The surface we are concerned with is a mostly helical patch on a CRAL/TRIO N-terminal domain-containing protein from Rhizoclosmatium globosum, where aromatic rings lie among charged and polar side chains. The binder modelled against it was a nanobody of 122 residues.

Here is the target: MTPDQQKRIDDLRAEVPSLISSLRNVTPEESQWLHQWASEERLTEFLEISEWDSWAASFKLKQTLQWRKEFGLQTKMTPAVRGLDYAC

And here is the starting nanobody: QVQLVESGGGVVQAGGSLRLSCAASGSSFRIITMAWYRQAPGNVRRLVAAIFVSDGSANYEDSVRGRFTISRDNAENTVSLQMNSLKPEDTAIYYCNVFYRDLDEGEGGESWGQGTQVTVSS

In silico complex, binder last:
């Protein structure tokens, strides 16, 4: 992990509250578990699949947060986003 | 599955304009976002512009803001990218992208177009 990569992770993590608040029809309970879901490890994976493009990573993160809110946690995803599902 | 058909690429002189179009087709899906990516020679594919279907909000890469406009037609499931004041650095293969919900399976999905070449000569 380079210092530049760590900065991009930190910047994306700082965006998470605004990404969640921008989602349509999010309840306080949904907001809480979306915040918990968006761990540093998951943020790192969004950056990796986006070729470390911070703006593209932020966009894909928002797409995934909206989808997880609509389908709930643990809902299966297509191969293109399956690697971002951390269901245990 | 959602299939995408792109059109509108070509060769244009710097300062010119092009309009890309992408139509989504398939059954039993709900689109969440429509987007355009581009890939210049020797580079990775990068997001250029995106639009969220739920509220119509549009987002742009800084280098194209004010020059490119993304828009969609809800009735046709079509997204367009109007590219004005084109520069040689805009030369790339442009890809349409759709992120969607599969209504039969309840899963999320992502589809890519075949790509359309845009070449801006100086």
């Amino acid at each position: 992990m380079t210092p530049d990569q760590q900065k991009r992770i930190d910047d994306l993590r700082a965006e998470v509250p605004s990404l969640i608040s921008s989602l349509r029809n999010v309840t306080p309970e949904e907001s809480q578990w979306l915040h918990q879901w968006a761990s540093e490890e998951r943020l790192t994976e969004f950056l990796e699949i986006s070729e470390w493009d911070s703006w593209a990573a932020s966009f894909k993160l928002k797409q995934t947060l909206q989808w997880r809110k609509e389908f709930g946690l643990q809902t299966k995803m297509t191969p293109a986003v399956r690697g971002l599902d951390y269901a245990c | 599955q959602v299939q995408l058909v792109e059109s509108g690429g070509g060769v244009v002189q710097a300062g010119g304009s092009l309009r890309l179009s992408c139509a989504a087709s398939g059954s039993s899906f709900r689109i969440i976002t429509m987007a355009w990516y581009r890939q210049a020679p020797g580079n990775v594919r990068r997001l250029v512009a995106a639009i969220f279907v739920s509220d119509g909000s549009a987002n742009y890469e800084d280098s194209v803001r004010g020059r490119f406009t993304i828009s969609r037609d809800n009735a046709e499931n079509t997204v367009s990218l109007q590219m004005n004041s084109l520069k040689p650095e805009d030369t790339a293969i442009y890809y349409c992208n759709v992120f969607y919900r599969d209504l039969d399976e309840g899963e999320g999905g992502e589809s890519w177009g075949q790509g359309t070449q845009v070449t801006v000569s100086s």

Every structure and every verdict on binding here was computed, not measured. Each trial was compared with the best design so far, which I'll call the reference. At first that was the starting nanobody, which could not be placed on the target with confidence.

Trial 1 applied I32L in CDR1 and S54F in CDR2, and predicted binding went down. One substitution reshaped a hydrophobic side chain and the other added a ring, but neither design had a reliable pose to explain the drop.

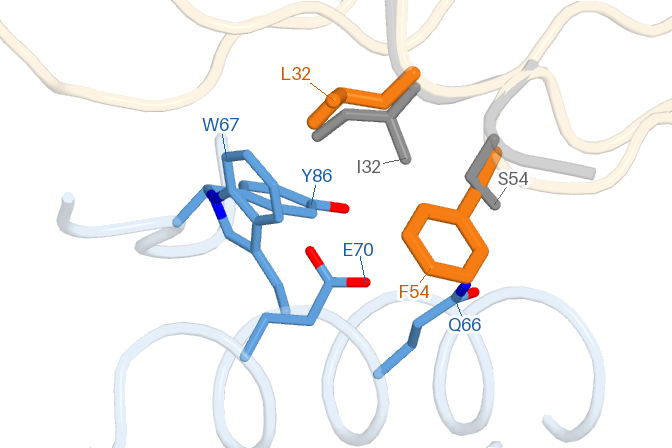
I32L and S54F are shown with old side chains in gray, new ones in orange and target Q66, W67, E70 and Y86 in blue, the old binder laid onto the new pose. The close-ups each come from a single predicted structure, whose polar contacts are dashed; the text goes by what most predictions agree on, which may be fewer bonds.

In trial 2, F52L in CDR2 with E110D in CDR3 was predicted to be detrimental. The binder gave up a ring and shortened an acid, and its placement stayed uncertain.

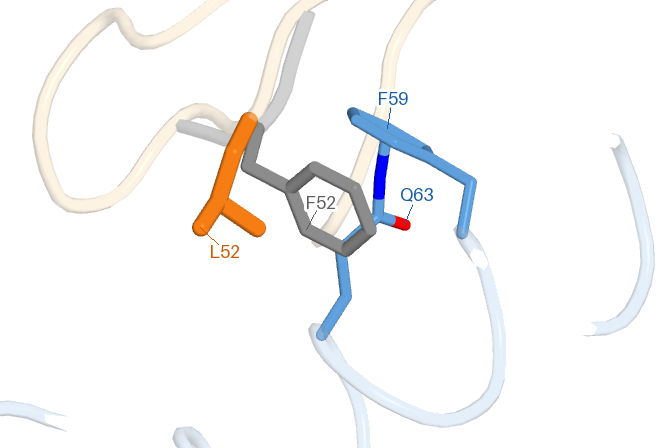
F52L is shown with target F59 and Q63.

For trial 3, take T33E, A50S and E110G: modelled binding fell. These touched all three loops, again without yielding contacts we could trust.

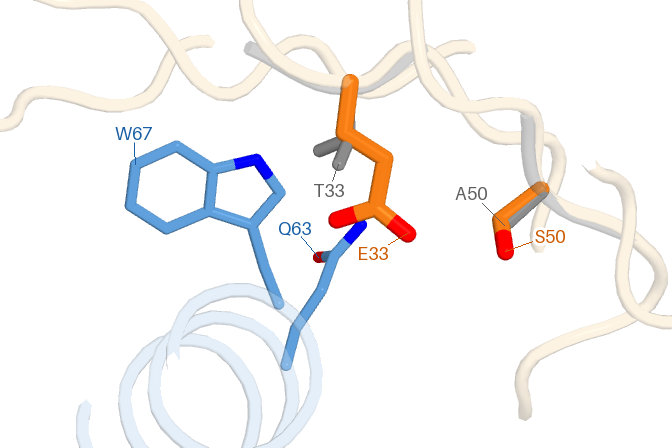
T33E and A50S appear with target Q63 and W67.

When trial 4 introduced F52H, S54R and E107D, expected binding declined. CDR2 became more polar and more positive, but with no settled pose the cause remained open.

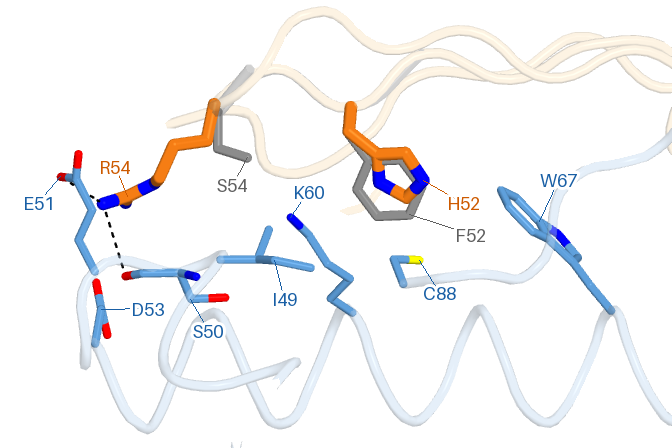
F52H and S54R are drawn with target residues including E51, D53, K60 and W67.

Applied together in trial 5, T33P, F99Y and G109L were predicted to be roughly neutral. These changes to CDR1 and CDR3 left the pose unresolved, and the starting design remained the reference.

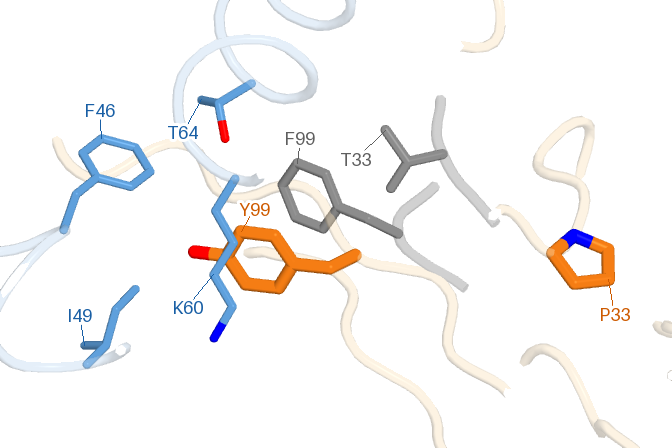
F99Y and T33P appear with target F46, I49, K60 and T64.

On to trial 6, with G108P and G109S in CDR3: predicted binding rose sharply. The nanobody now took a definite position, its P108 resting against target W67 and Y86, while S109 made no consistent contact. Proline packs well on aromatic rings, and replacing two glycines may also have steadied the loop, so I can't credit either substitution alone. Both were carried into the new reference.

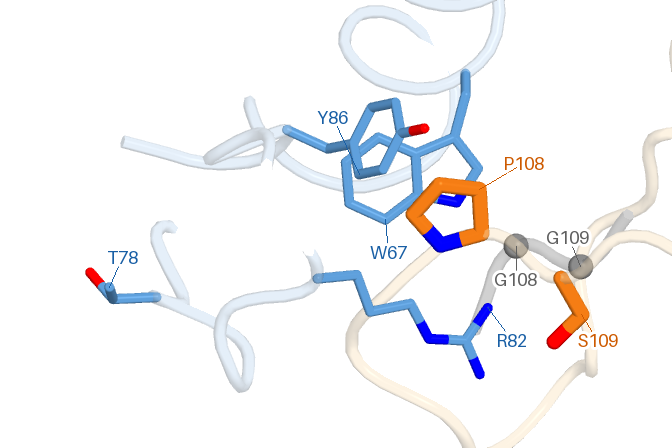
G108P and G109S are shown with target W67, T78, R82 and Y86.

When trial 7 applied F99I, G106N and P108R, computed binding dropped steeply. In the reference, binder F99 lay against target Q63, G106 grazed target W67, F71 and M77, and P108 sat on its two aromatic partners. The variant had no dependable pose, perhaps because so much CDR3 packing was disturbed at once.

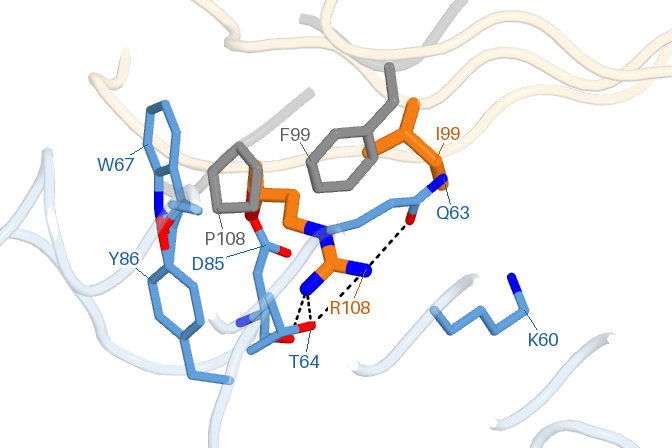
P108R and F99I appear with target residues including Q63, W67, D85 and Y86.

In trial 8, S28T, R30S and R101Y were predicted to be highly detrimental. In CDR1, S28 had lacked a regular partner and R30 had only brushed target E70. In CDR3, R101 had lain against target W67 and F71 and hydrogen-bonded to the E70 backbone. The pose became uncertain. Removing two positive charges near an acidic residue might have contributed, but the substitutions were not tested separately.

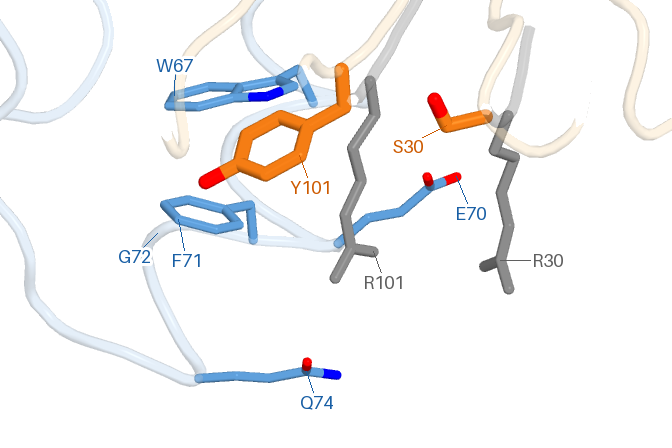
R101Y and R30S are drawn with target residues including W67, E70 and F71.

For trial 9, take S54G, A58T and R101Y: modelled binding went up. Binder S54 had skimmed target R24 and Q66, whereas G54 made a backbone hydrogen bond to R24. Position 58 had no lasting contact before or after. Y101 lost arginine's hydrogen bond but kept the packing against target W67 and F71, natural company for a ring. Elsewhere, binder D55 gained a salt bridge and S57 a hydrogen bond, both to target K62, while binder E110 lost its salt bridge to target K60.

All three substitutions entered the reference. Notice that R101Y had now appeared in both a loss and a gain, so the accompanying changes mattered.

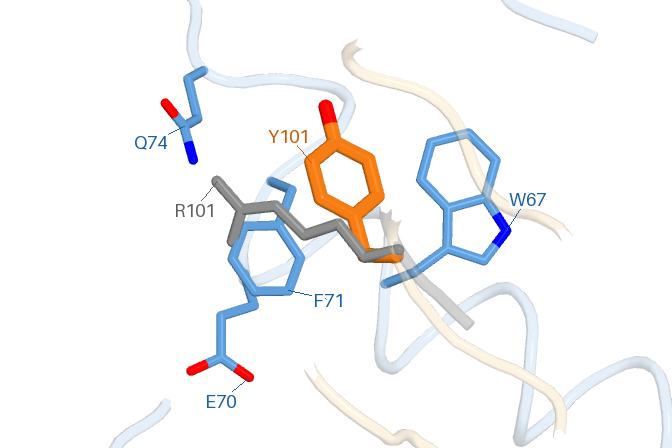
R101Y is shown with target W67, E70, F71 and Q74.

With A50V, F52E and D55L applied in trial 10, predicted binding fell a long way. In CDR2, A50 had touched target F59, F52 had nestled against target F59, K62 and Q63, and D55 had paired with that lysine. No reliable pose survived. Putting a charge in place of the ring while removing the salt bridge plausibly spoiled both kinds of interaction.

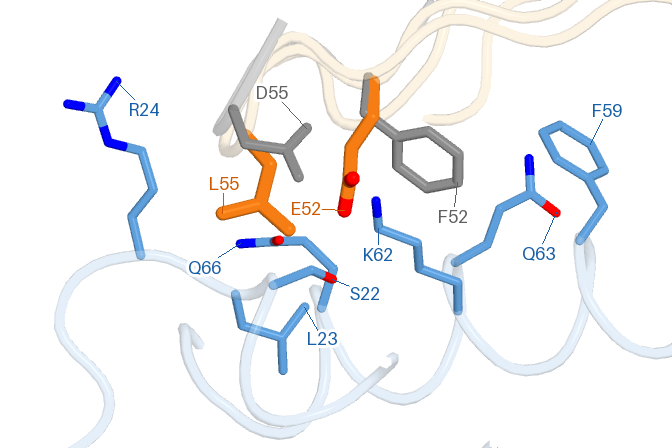
F52E and D55L appear with target residues including R24, F59, K62 and Q63.

In trial 11, A50P and Y101L were predicted to be harmful. Proline preserved alanine's contact with target F59, though it may have strained the backbone. L101 only just reached target E70 and F71, where tyrosine had packed against W67 and F71. That suggests leucine was a poor stand-in for the broad ring.

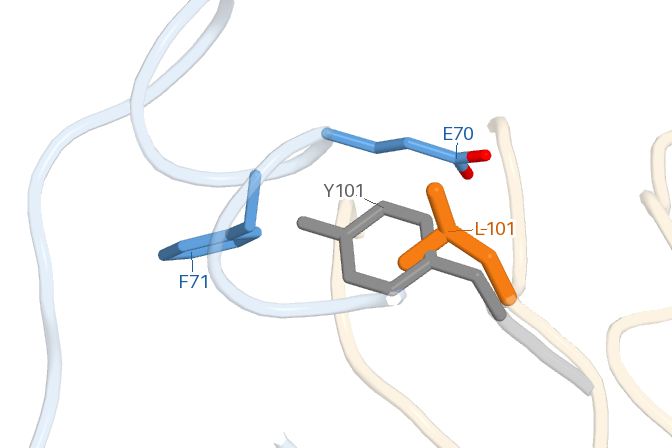
Y101L is drawn with target E70 and F71.

Trial 12 brought F52I and S57D: computed binding went far down. Binder F52 had engaged target F59, K62 and Q63, and S57 had hydrogen-bonded to K62, but the variant could not be confidently placed. Isoleucine is hydrophobic too, so the flat shape of phenylalanine may have mattered, although the new acid near binder D55 could share the blame.

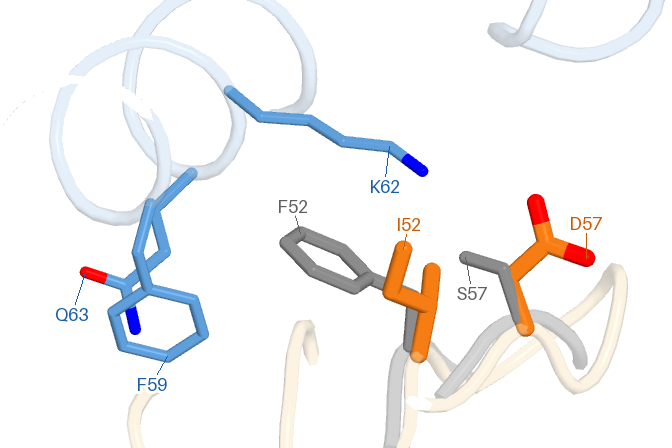
F52I and S57D are shown with target F59, K62 and Q63.

When trial 13 made the substitutions I32L, F52L and P108S, expected binding dropped heavily. Binder I32 had rested on target Q66 and W67, F52 on the patch around target F59, and P108 on target W67. The pose was no longer dependable, probably because packing changed in all three loops together.

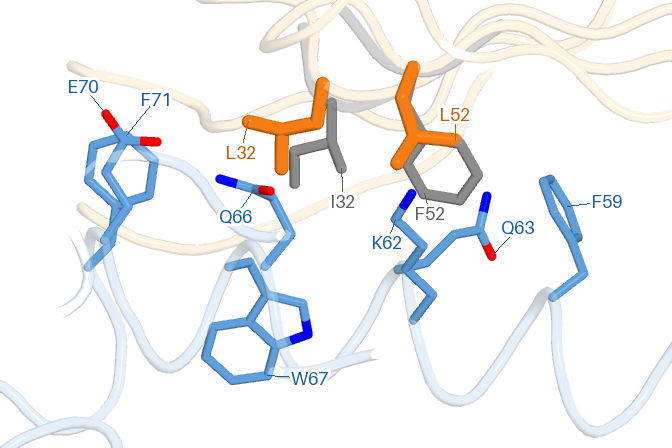
F52L and I32L appear with target residues including F59, Q63, Q66 and W67.

Applied in trial 14, I32L, G54E and P108R were predicted to be strongly detrimental. L32 kept target W67 but exchanged Q66 for F71. E54 traded the backbone hydrogen bond to target R24 for packing there, and hydrogen-bonded to target Q66, but came close to the like charge of target E70. R108 kept target W67, packed against D85 and hydrogen-bonded to the backbone of D85 and Y86. Meanwhile, binder D55 and S57 let go of target K62. Charge repulsion and a looser CDR3 may have outweighed the new contacts.

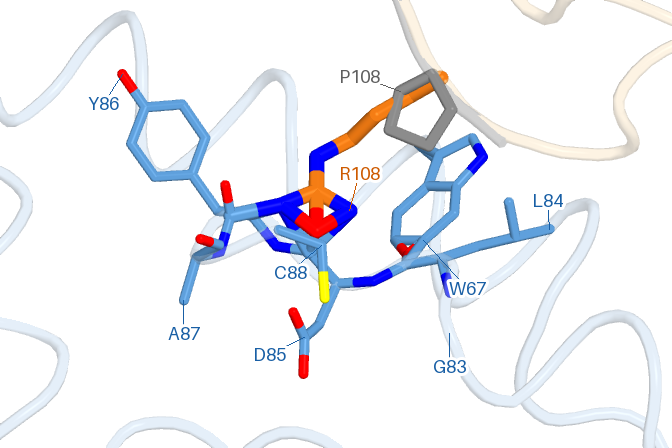
P108R is drawn with target W67 and the stretch from G83 to C88.

For trial 15, take F99L and Y101S: predicted binding fell sharply. L99 held on to target Q63 but lost W67, and S101 made no regular contact where tyrosine had met target W67 and F71. Binder D55 gained a backbone hydrogen bond to target R24, apparently too little to make up for two missing rings.

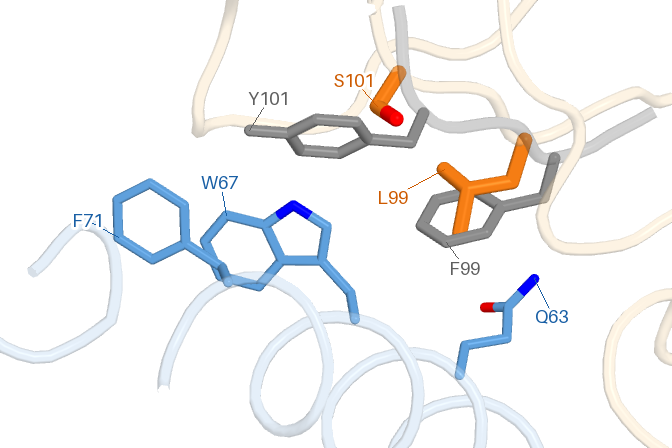
F99L and Y101S are shown with target Q63, W67 and F71.

When trial 16 applied I32L and F52Y, modelled binding went down greatly. L32 retained target W67 but lost Q66, and Y52 retained target F59 and K62 but lost Q63. Binder E110 regained its salt bridge to target K60 without rescuing the design. Both substitutions were conservative, which suggests a close fit at one or both sites.

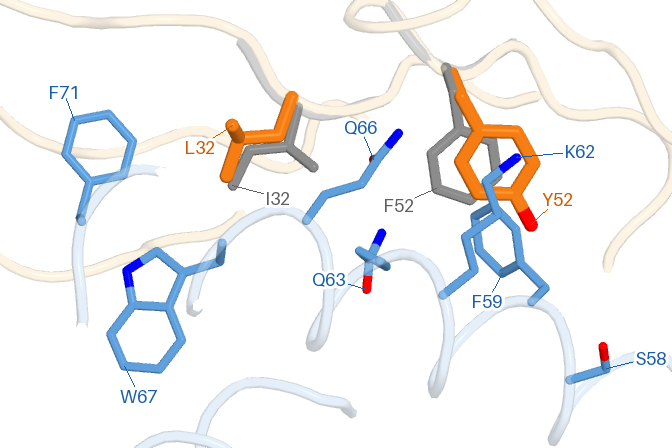
F52Y and I32L appear with target residues including F59, K62, Q63, Q66 and W67.

In trial 17, G54S and F99Y were predicted to be beneficial. The restored serine kept the backbone hydrogen bond to target R24. Y99 stayed against target Q63 but no longer met W67, and binder D55 and S57 lost their links to target K62. The contacts don't explain this gain, but both substitutions were kept.

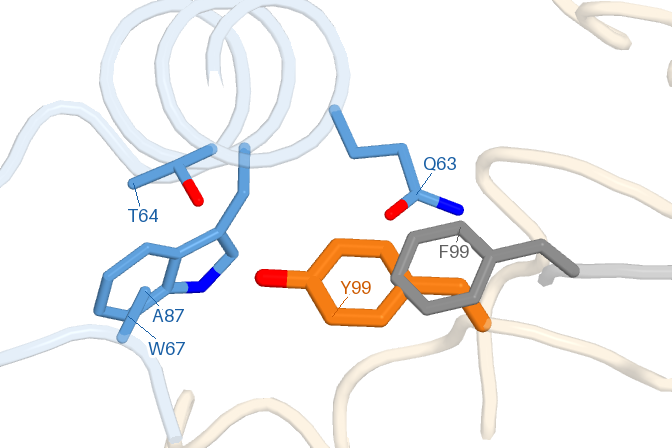
F99Y is shown with target Q63, T64, W67 and A87.

That design was the best overall, with a confidently modelled interface and far better predicted binding than the start. It carried A58T, F99Y, R101Y, G108P and G109S.

Here is its sequence: QVQLVESGGGVVQAGGSLRLSCAASGSSFRIITMAWYRQAPGNVRRLVAAIFVSDGSTNYEDSVRGRFTISRDNAENTVSLQMNSLKPEDTAIYYCNVYYYDLDEGEPSESWGQGTQVTVSS

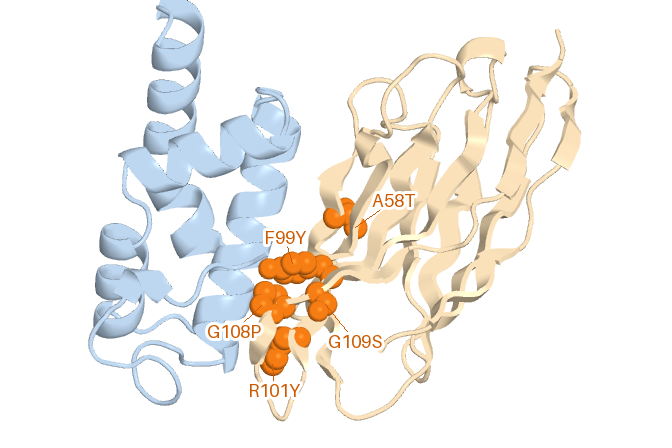
The whole final complex is shown with the target in pale blue, the binder in pale orange and side chains that differ from the start as orange spheres.

So what did this target want? The predictions favored close packing around two of its aromatic residues. Target W67 was met by binder I32, Y101 and P108, with a hydrogen bond from the backbone of G106. Target F59 was met by binder F52, T33, the small A50 and framework L47, which joined binder E61 against target W55. Between these patches, binder Y99 lay on target Q63. Hydrogen bonds also ran from binder T33 to target Q63, from Y101 to target E70, and from the S54 backbone to target R24.

As for side chains, the predictions favored isoleucine at binder position 32, phenylalanine at 52, something small at 54, aromatic rings at 99 and 101, and proline followed by serine at 108 and 109. They went against every design that replaced F52, put leucine at 32, made 54 bulky or charged, or removed Y101 or P108 once in place. Salt bridges to target K60 and K62 looked more expendable than the packing. Since substitutions always came in groups, each preference is an inference, but together they favor protecting the fit around target F59 and W67 first.